# A nanobody against a PPOX class F420-dependent oxidoreductase

The target was a TIGR03667 family PPOX class F420-dependent oxidoreductase from Chloroflexota.

Target sequence: MPLLHVYDDRCLQCRWRRDSSEGCGGDRGREDENNCMIDFNSKLGRLAKKHIKSEYFIWLTTVDSTGTPQPRPVWFVWEDDSFLMYSQAKAHKLKHIQRNPQVALHFNTEDDLGEERIIIFSGEAKIDEHCPPAEKNRAYMKKYKSGIARLGATPEQFGNEYSVAVRITPTKLRG

Starting nanobody, numbered sequentially along the chain: DVQLQASGGGSVQAGGSLRLSCVASQNIDDFFSMGWYRQVPGSQRERVALIFGGSTNYAGSVEGRFTISRDNAKNSIYLQMNNLKPEDSAVYYCRAAGPDAYWGQGTQVTVSS

Folding the sequences together gives this model.
Amino acid sequence: MPLLHVYDDRCLQCRWRRDSSEGCGGDRGREDENNCMIDFNSKLGRLAKKHIKSEYFIWLTTVDSTGTPQPRPVWFVWEDDSFLMYSQAKAHKLKHIQRNPQVALHFNTEDDLGEERIIIFSGEAKIDEHCPPAEKNRAYMKKYKSGIARLGATPEQFGNEYSVAVRITPTKLRG
Amino acid sequence: DVQLQASGGGSVQAGGSLRLSCVASQNIDDFFSMGWYRQVPGSQRERVALIFGGSTNYAGSVEGRFTISRDNAKNSIYLQMNNLKPEDSAVYYCRAAGPDAYWGQGTQVTVSS
Repeated sequence: MPLLHVYDDRCLQCRWRRDSSEGCGGDRGREDENNCMIDFNSKLGRLAKKHIKSEYFIWLTTVDSTGTPQPRPVWFVWEDDSFLMYSQAKAHKLKHIQRNPQVALHFNTEDDLGEERIIIFSGEAKIDEHCPPAEKNRAYMKKYKSGIARLGATPEQFGNEYSVAVRITPTKLRG
Repeated sequence: DVQLQASGGGSVQAGGSLRLSCVASQNIDDFFSMGWYRQVPGSQRERVALIFGGSTNYAGSVEGRFTISRDNAKNSIYLQMNNLKPEDSAVYYCRAAGPDAYWGQGTQVTVSS
């Protein structure tokens, strides 16, 4: 069976413009990653990239064992076209994700210029066993080292306590 | 938003004990750490005690006399303060530190000689 020919590196690097007006492949039929369906060059996509770069935290909604949505804020970095966060091994949100990987992410609304900005992602969460620990992730430490110190922890203590890397691949963007 | 409600302050003679409580409006498992700070007028808030994961940390001036604990079922942390000294008089604040940080309103502790 063919593996990945429909959604190649063009889809990951293209932004719907590279695949012309038909979007990412039109009716090609190979659905390897929903992430190719987000147009980060659209007005909403550019706004989302701005918030991904600037925001200190994001709201993660997971679904618990009763089917109930459970939102909470989380620290994150953006890398490899995905959100990366670190969790305690015993955290309820990790148990939710392991049972149901479908999640939502949203930023707080900010209206600095008199316009409402709503940015909501649907995504798929998965444990990433190949990530370095938090204290050895340069982007994470650049963003959060001072926050970790304010918790009364060293980077190593934080990495030991929040030892499970969770990668969330966004699949839809609305706003 | 997270609301933290601190209580249990009061007046006590030196050598006495008090127990402070802080109740959070949401599940405290979602925070990275929780703790107690104190402030006398004209000074910065000083850290008294923290819980991070399974670890506790205390300011040197209270170590051995104060004990921080948490009760996840009641969304609460506590500060047991024994052998109180006049120098312990302050407004005591609880703090929850998640991806953002939240403060309680404070509770006054006054220790008389």

All structures and effects on binding described here were predicted by computer, and none was measured.

## CDR1 and CDR3

The first candidate combined Phe32→Lys and Ser33→Ala in the binder's CDR1 with Gly98→Leu in CDR3, and it came out behind the starting design in the prediction. Phe32 had packed against the target's Trp75, Leu151, Phe158 and Tyr162, Ser33 had rested on Leu151, and Gly98 had grazed Trp75. The candidate could not be placed reliably on the target. A charged lysine would be an awkward fit among such hydrophobic residues, but the loss could not be assigned to any one substitution.

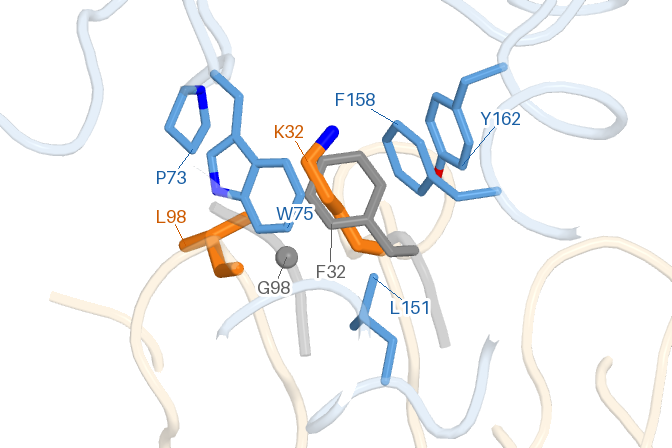
Phe32→Lys and Gly98→Leu near the target's Trp75, Leu151, Phe158 and Tyr162, with old side chains in gray, new ones in orange and target residues in blue. Here and below, any dashes link polar atoms that lie close in one sampled model; a bond that most other predictions lack is treated as absent in the text.

With Phe31→Leu, Phe32→Trp and Asp100→Asn together, the modelled interaction became much weaker. The binder's Phe31 had only brushed the target's Tyr162, while Asp100 in CDR3 had lain against the target's Phe57. Again, no dependable binding geometry emerged. Tryptophan may have been too bulky for the hydrophobic site at position 32, although its effect was not separated from the others.

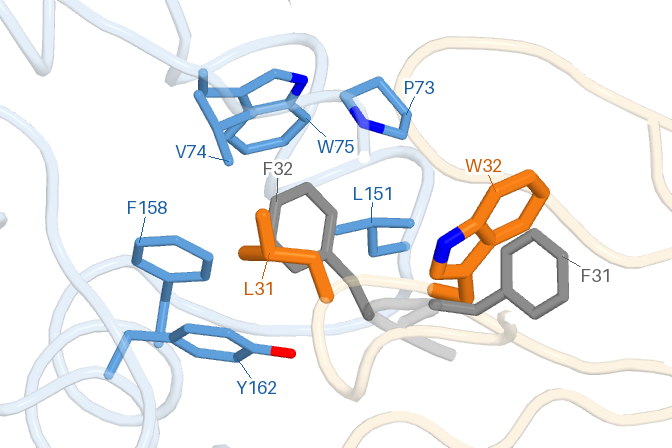
Phe32→Trp and Phe31→Leu near the target's Trp75, Leu151, Phe158 and Tyr162.

Phe32→Met on its own greatly improved the modelled interface. Methionine kept the packing on the target's Trp75, Leu151 and Tyr162, though not on Phe158, so added contact did not explain the gain. A flexible, uncharged chain may have settled among these residues more easily than a rigid ring. This candidate became the incumbent, the best design so far and the base for further substitutions.

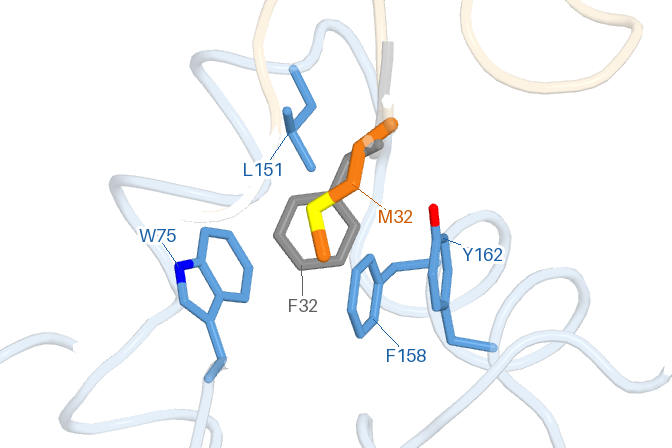
Phe32→Met beside the target's Trp75, Leu151, Phe158 and Tyr162.

Asp100→Ala in CDR3 was expected to enhance affinity. Aspartate had packed on the target's Phe57, which alanine scarcely reached, and the binder's Pro99 lost its backbone hydrogen bond to the target's Trp75. Since contact decreased, the benefit plausibly came from removing a carboxylate from a hydrophobic surface, where shedding its water would be costly. Ala100 joined Met32 in the incumbent.

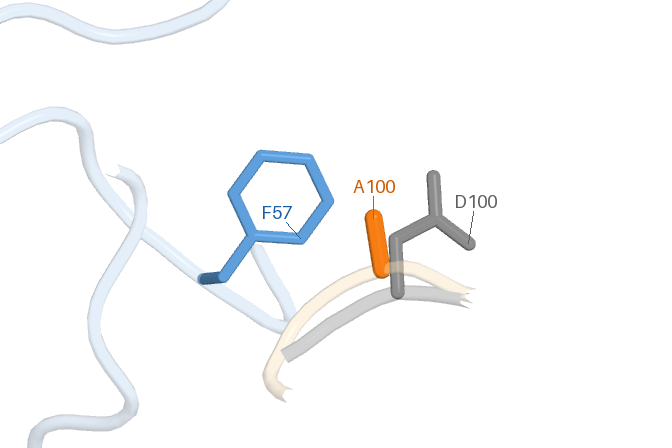
Asp100→Ala next to the target's Phe57.

Phe31→Trp in CDR1 was expected to hurt, and the incumbent stayed. Both rings made only glancing contact with the target's Tyr162. The larger one gained no new partner, and the contacts offered no clear reason for the decline.

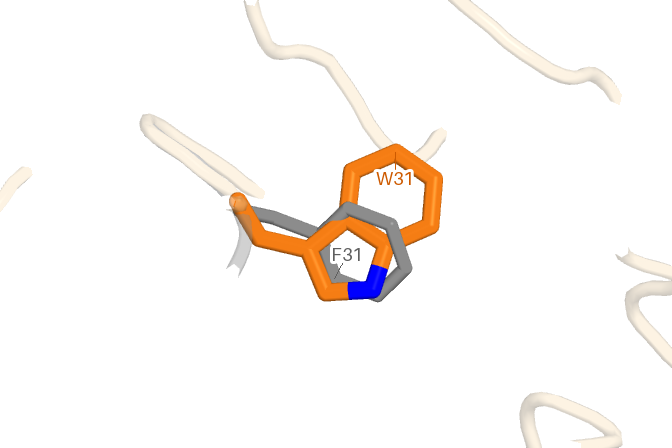
Phe31→Trp, with no target residue close enough to be drawn.

## CDR2 and the surface from Leu151 to Tyr162

Phe52→Tyr in CDR2 made the modelled interface deteriorate sharply. Phe52 had packed broadly against the target's Leu151, Ala153, Gln157, Phe158, Glu161 and Tyr162. Tyrosine kept all of these except Gln157, and the binder's Pro99 even regained its backbone hydrogen bond to the target's Trp75. The added hydroxyl formed no hydrogen bond to the target, suggesting that the site had little room or compensation for a polar ring tip.

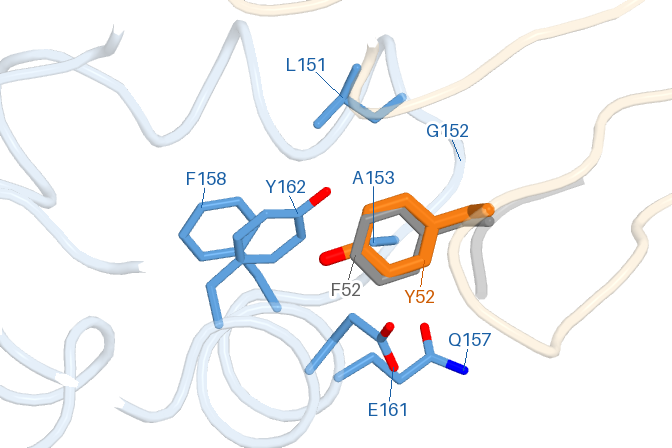
Phe52→Tyr among the target's Leu151, Ala153, Gln157, Phe158, Glu161 and Tyr162.

Phe52→Ser also came out far behind the incumbent in the prediction. The model no longer settled on a trustworthy arrangement of the complex. A small polar side chain presumably could not replace the ring's broad packing across the target's Leu151, Phe158 and their neighbours.

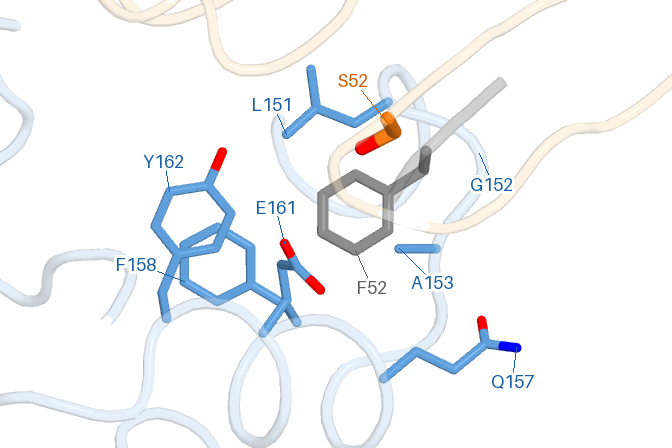
Phe52→Ser, shown with the target's Leu151, Ala153, Phe158 and Tyr162.

The next candidate carried Leu50→Tyr in CDR2 with Gly98→Leu and Ala100→Val in CDR3, and was expected to reduce affinity substantially. Leu50 had lightly touched the target's Arg150, Leu151 and Gly152, whereas tyrosine packed on Gly152 and hydrogen-bonded to its backbone. Leu98 skimmed the target's Pro73 instead of Trp75, and Val100 packed on Phe57. These closer contacts did not account for the loss, and the combination left its source open.

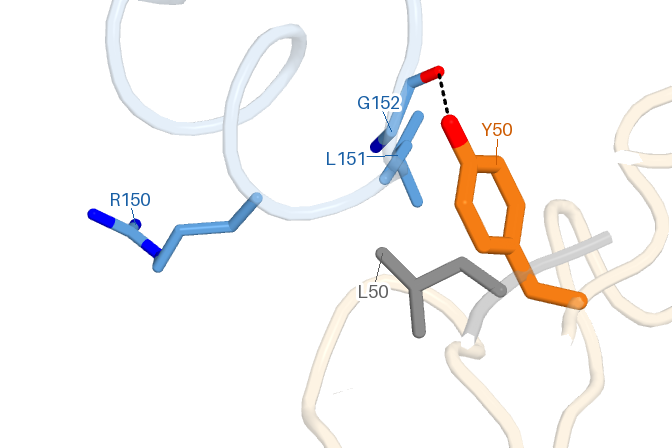
Leu50→Tyr beside the target's Arg150, Leu151 and Gly152.

Under Phe52→Ile, the modelled interaction grew far weaker. Isoleucine packed on the target's Leu151, Gly152 and Ala153 but lost Gln157, Phe158, Glu161 and Tyr162. Elsewhere, the binder's Asp29 packed on and hydrogen-bonded to the target's His92, and Met32 made a backbone hydrogen bond to Tyr162. The binder's Arg95 also no longer lay near the like-charged target Arg150. None of this compensated, which suggested that position 52 needed the reach and flat shape of a ring as well as hydrophobicity.

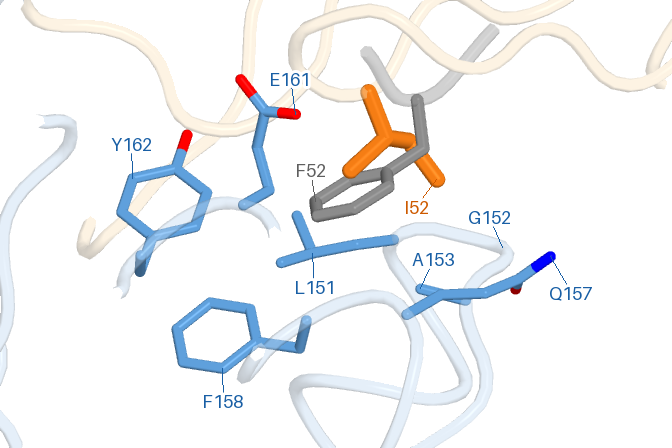
Phe52→Ile, shown with the target's Leu151, Gly152, Ala153, Phe158 and Tyr162.

Asp29→Asn in CDR1, together with Gly53→Lys and Ser55→Leu in CDR2, came out ahead in the prediction. Asp29 had grazed the target's Gln88, and Asn29 had no consistent partner. Gly53 and Ser55 had hardly reached the target's Glu161 and Gln157, respectively. Now Lys53 packed on Glu161 and Tyr162, and Leu55 packed on Gln157. The binder's Leu50 also settled onto the target's Gly152, while Pro99 recovered its backbone hydrogen bond to Trp75 and lost its packing on Phe57.

The longer CDR2 side chains probably extended the interface, with lysine's positive charge suiting the nearby glutamate, although no salt bridge was seen. No substitution could be credited individually, and all three passed into the incumbent.

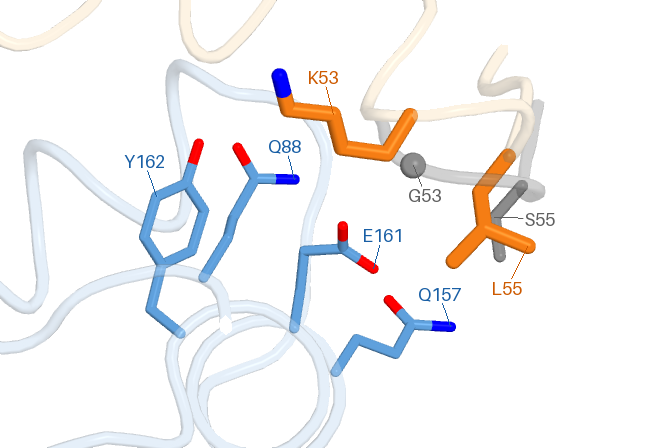
Gly53→Lys and Ser55→Leu with the target's Gln88, Gln157, Glu161 and Tyr162.

Phe52→His was expected to hurt badly. In the new incumbent, Phe52 packed on the target's Leu151, Ala153, Phe158, Glu161 and Tyr162, but with histidine the binding mode became uncertain. Imidazole is flat, yet smaller and more polar than a phenyl ring. Together with the tyrosine, serine and isoleucine results, this pointed to a site that selected for both shape and nonpolar character.

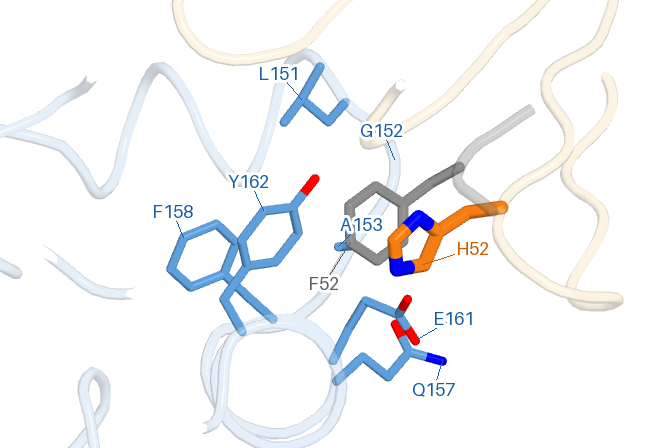
Phe52→His, shown with the target's Leu151, Ala153, Phe158, Glu161 and Tyr162.

## Around the target's Gly152 and Phe57

Leu50→Asp weakened the modelled interaction and was not kept. Leucine had packed on the target's Gly152. Aspartate packed on both Leu151 and Gly152, and the binder's Arg95 gained a hydrogen bond to the backbone of the target's Arg150. The cost of partly burying a charge may have outweighed these additions.

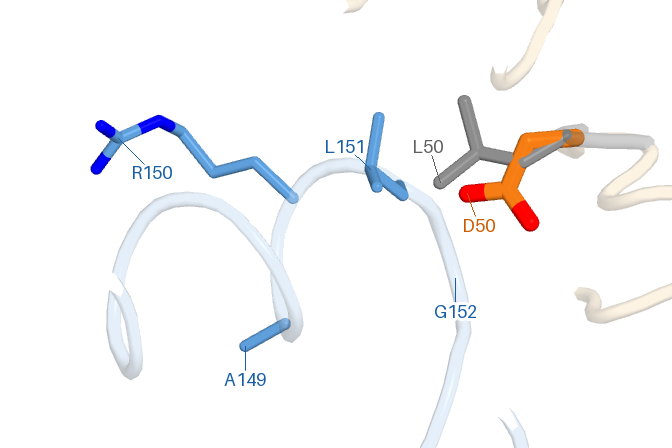
Leu50→Asp beside the target's Ala149, Arg150, Leu151 and Gly152.

The modelled interface deteriorated markedly with Leu55→Asn and Asn57→Glu in CDR2 plus Ala100→Phe in CDR3. Asn55 lost most of leucine's contact with the target's Gln157, and binder position 57 only skimmed Gly152 before and after. Ala100 by then packed on the target's Phe57, and Phe100 extended this to Pro73, Val74 and Trp75.

The binder also shifted on the target. Its Met32 left Trp75 and gained Glu161, Phe52 traded Leu151 and Ala153 for Gln157, and Lys53 formed a salt bridge with Glu161. The large ring at position 100 may have levered the binder out of its hydrophobic contacts, though the CDR2 substitutions could also have been responsible.

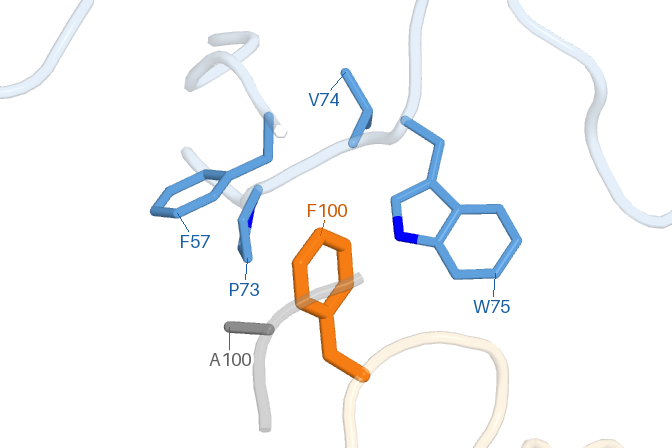
Ala100→Phe against the target's Phe57, Pro73, Val74 and Trp75.

Leu50→Tyr, this time alone, finished far behind the incumbent in the prediction. Tyrosine added packing on the target's Leu151 to that on Gly152, and the binder's Arg47 gained a hydrogen bond to the backbone of the target's Arg150. The contacts did not explain the drop, but a bulky, polar-tipped ring may have fitted poorly where leucine sufficed. The same substitution could therefore have contributed to the loss in its earlier combination.

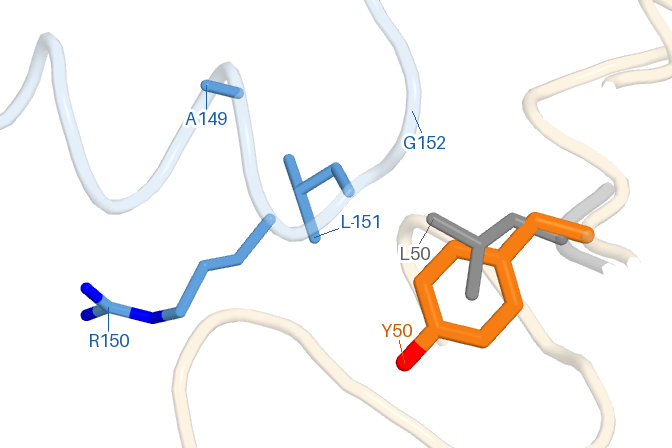
Leu50→Tyr next to the target's Ala149, Arg150, Leu151 and Gly152.

Combining Leu50→Phe, Phe52→Ser and Gly98→Ser was expected to reduce affinity severely. It replaced the binder residues that had packed on the target's Gly152 and the Leu151–Tyr162 surface, along with a glycine that had brushed Trp75 and Leu151. No reliable placement was found. Phe52→Ser alone had done the same in an earlier incumbent, so little could be learned about the other two substitutions.

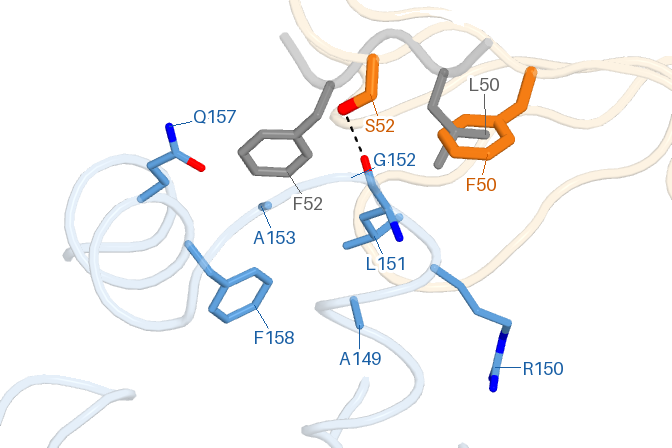
Phe52→Ser and Leu50→Phe near the target's Leu151, Gly152, Ala153 and Phe158.

## CDR2 beside the target's Glu161, Gln157 and Leu151

Lys53→Arg left the modelled interaction about level, and lysine was retained. Arginine kept the packing on the target's Glu161, lost that on Tyr162 and hydrogen-bonded to Gln88. Either long, positively charged side chain appeared to suit this spot.

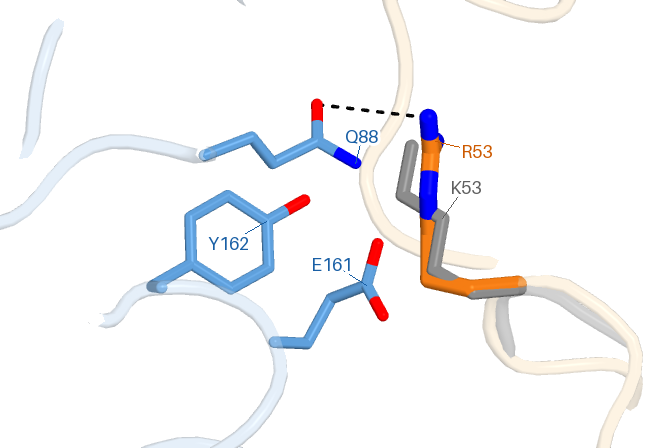
Lys53→Arg with the target's Gln88, Glu161 and Tyr162.

Leu55→Ile made no appreciable difference to predicted affinity, so the incumbent stood. Isoleucine packed on the target's Gln157 as leucine had, and the binder's Phe52 regained contact with that glutamine. Position 55 seemed indifferent to where its aliphatic side chain branched.

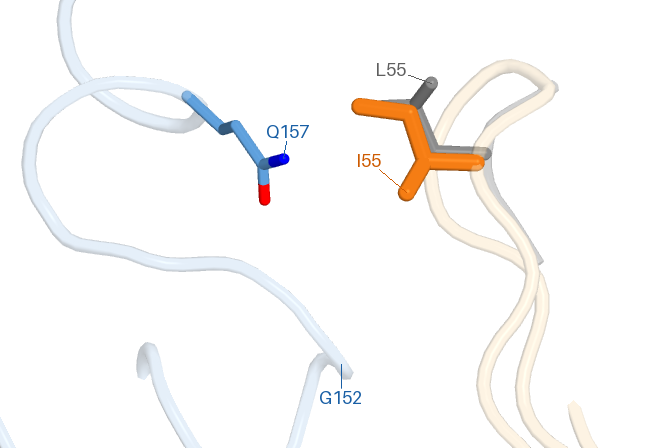
Leu55→Ile near the target's Gly152 and Gln157.

Leu50→Asn came out behind in the prediction. Asparagine exchanged leucine's packing on the target's Gly152 for a hydrogen bond to the backbone of Leu151, and the binder's Asn57 gained one to the backbone of Gly152. Because this neutral amide lost ground as aspartate and tyrosine had, charge alone could not explain the preference. A medium-sized nonpolar side chain seemed the better match.

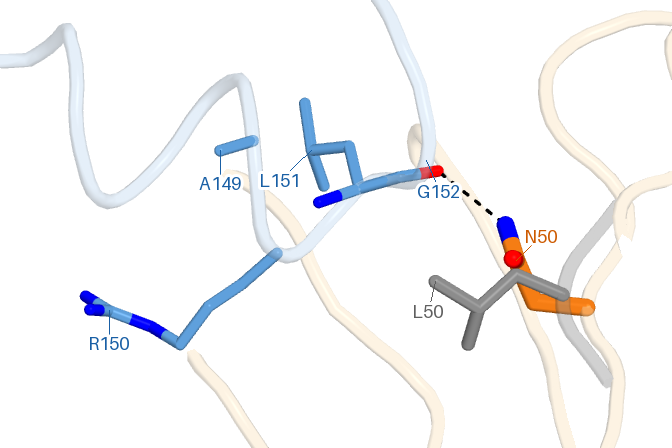
Leu50→Asn beside the target's Ala149, Arg150, Leu151 and Gly152.

## What this target wants from a binder

The best design overall carried Asp29→Asn, Phe32→Met, Gly53→Lys, Ser55→Leu and Asp100→Ala. It came out far ahead of the starting nanobody in the prediction, and its interface was modelled with confidence.

Final sequence: DVQLQASGGGSVQAGGSLRLSCVASQNINDFMSMGWYRQVPGSQRERVALIFKGLTNYAGSVEGRFTISRDNAKNSIYLQMNNLKPEDSAVYYCRAAGPAAYWGQGTQVTVSS

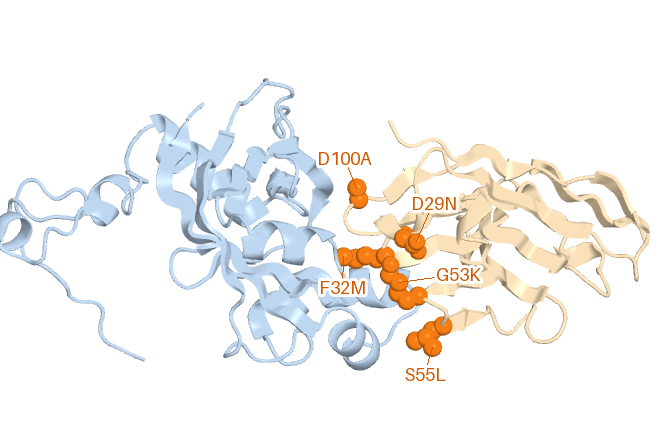
The final complex, with the target in pale blue, the binder in pale orange and side chains that differ from the start as orange spheres.

The predictions favored a hydrophobic core built on binder positions 32 and 52. Flexible Met32 packed on the target's Trp75, Leu151, Phe158 and Tyr162 in the final model. Phe52 covered Leu151, Ala153, Phe158, Glu161 and Tyr162, and every replacement tried there was strongly disfavored. Two unchanged binder residues supported this core: Ser33 packed on the target's Leu151 and hydrogen-bonded to its backbone, and Pro99 lay on Pro73, Val74 and Trp75, with a backbone hydrogen bond to Trp75.

Around the core, the predictions preferred leucine at binder position 50 against the target's Gly152, and small, uncharged alanine at 100 against Phe57. Lysine or arginine served at 53 beside the target's Glu161, and leucine or isoleucine at 55 beside Gln157, though the benefit of these positions was seen only jointly and alongside Asn29. The binder's Arg95 remained close to the target's Arg150, a possible repulsion that was never tested directly.

The predictions argued against polar or non-aromatic side chains at binder position 52, polar ones at 50, aspartate at 100 and tryptophan at 31. Large residues at 100 and replacements for Gly98 remained doubtful, having appeared only in combinations that lost ground. New hydrogen bonds and even a salt bridge did not rescue the modelled interface when its nonpolar fit was disturbed.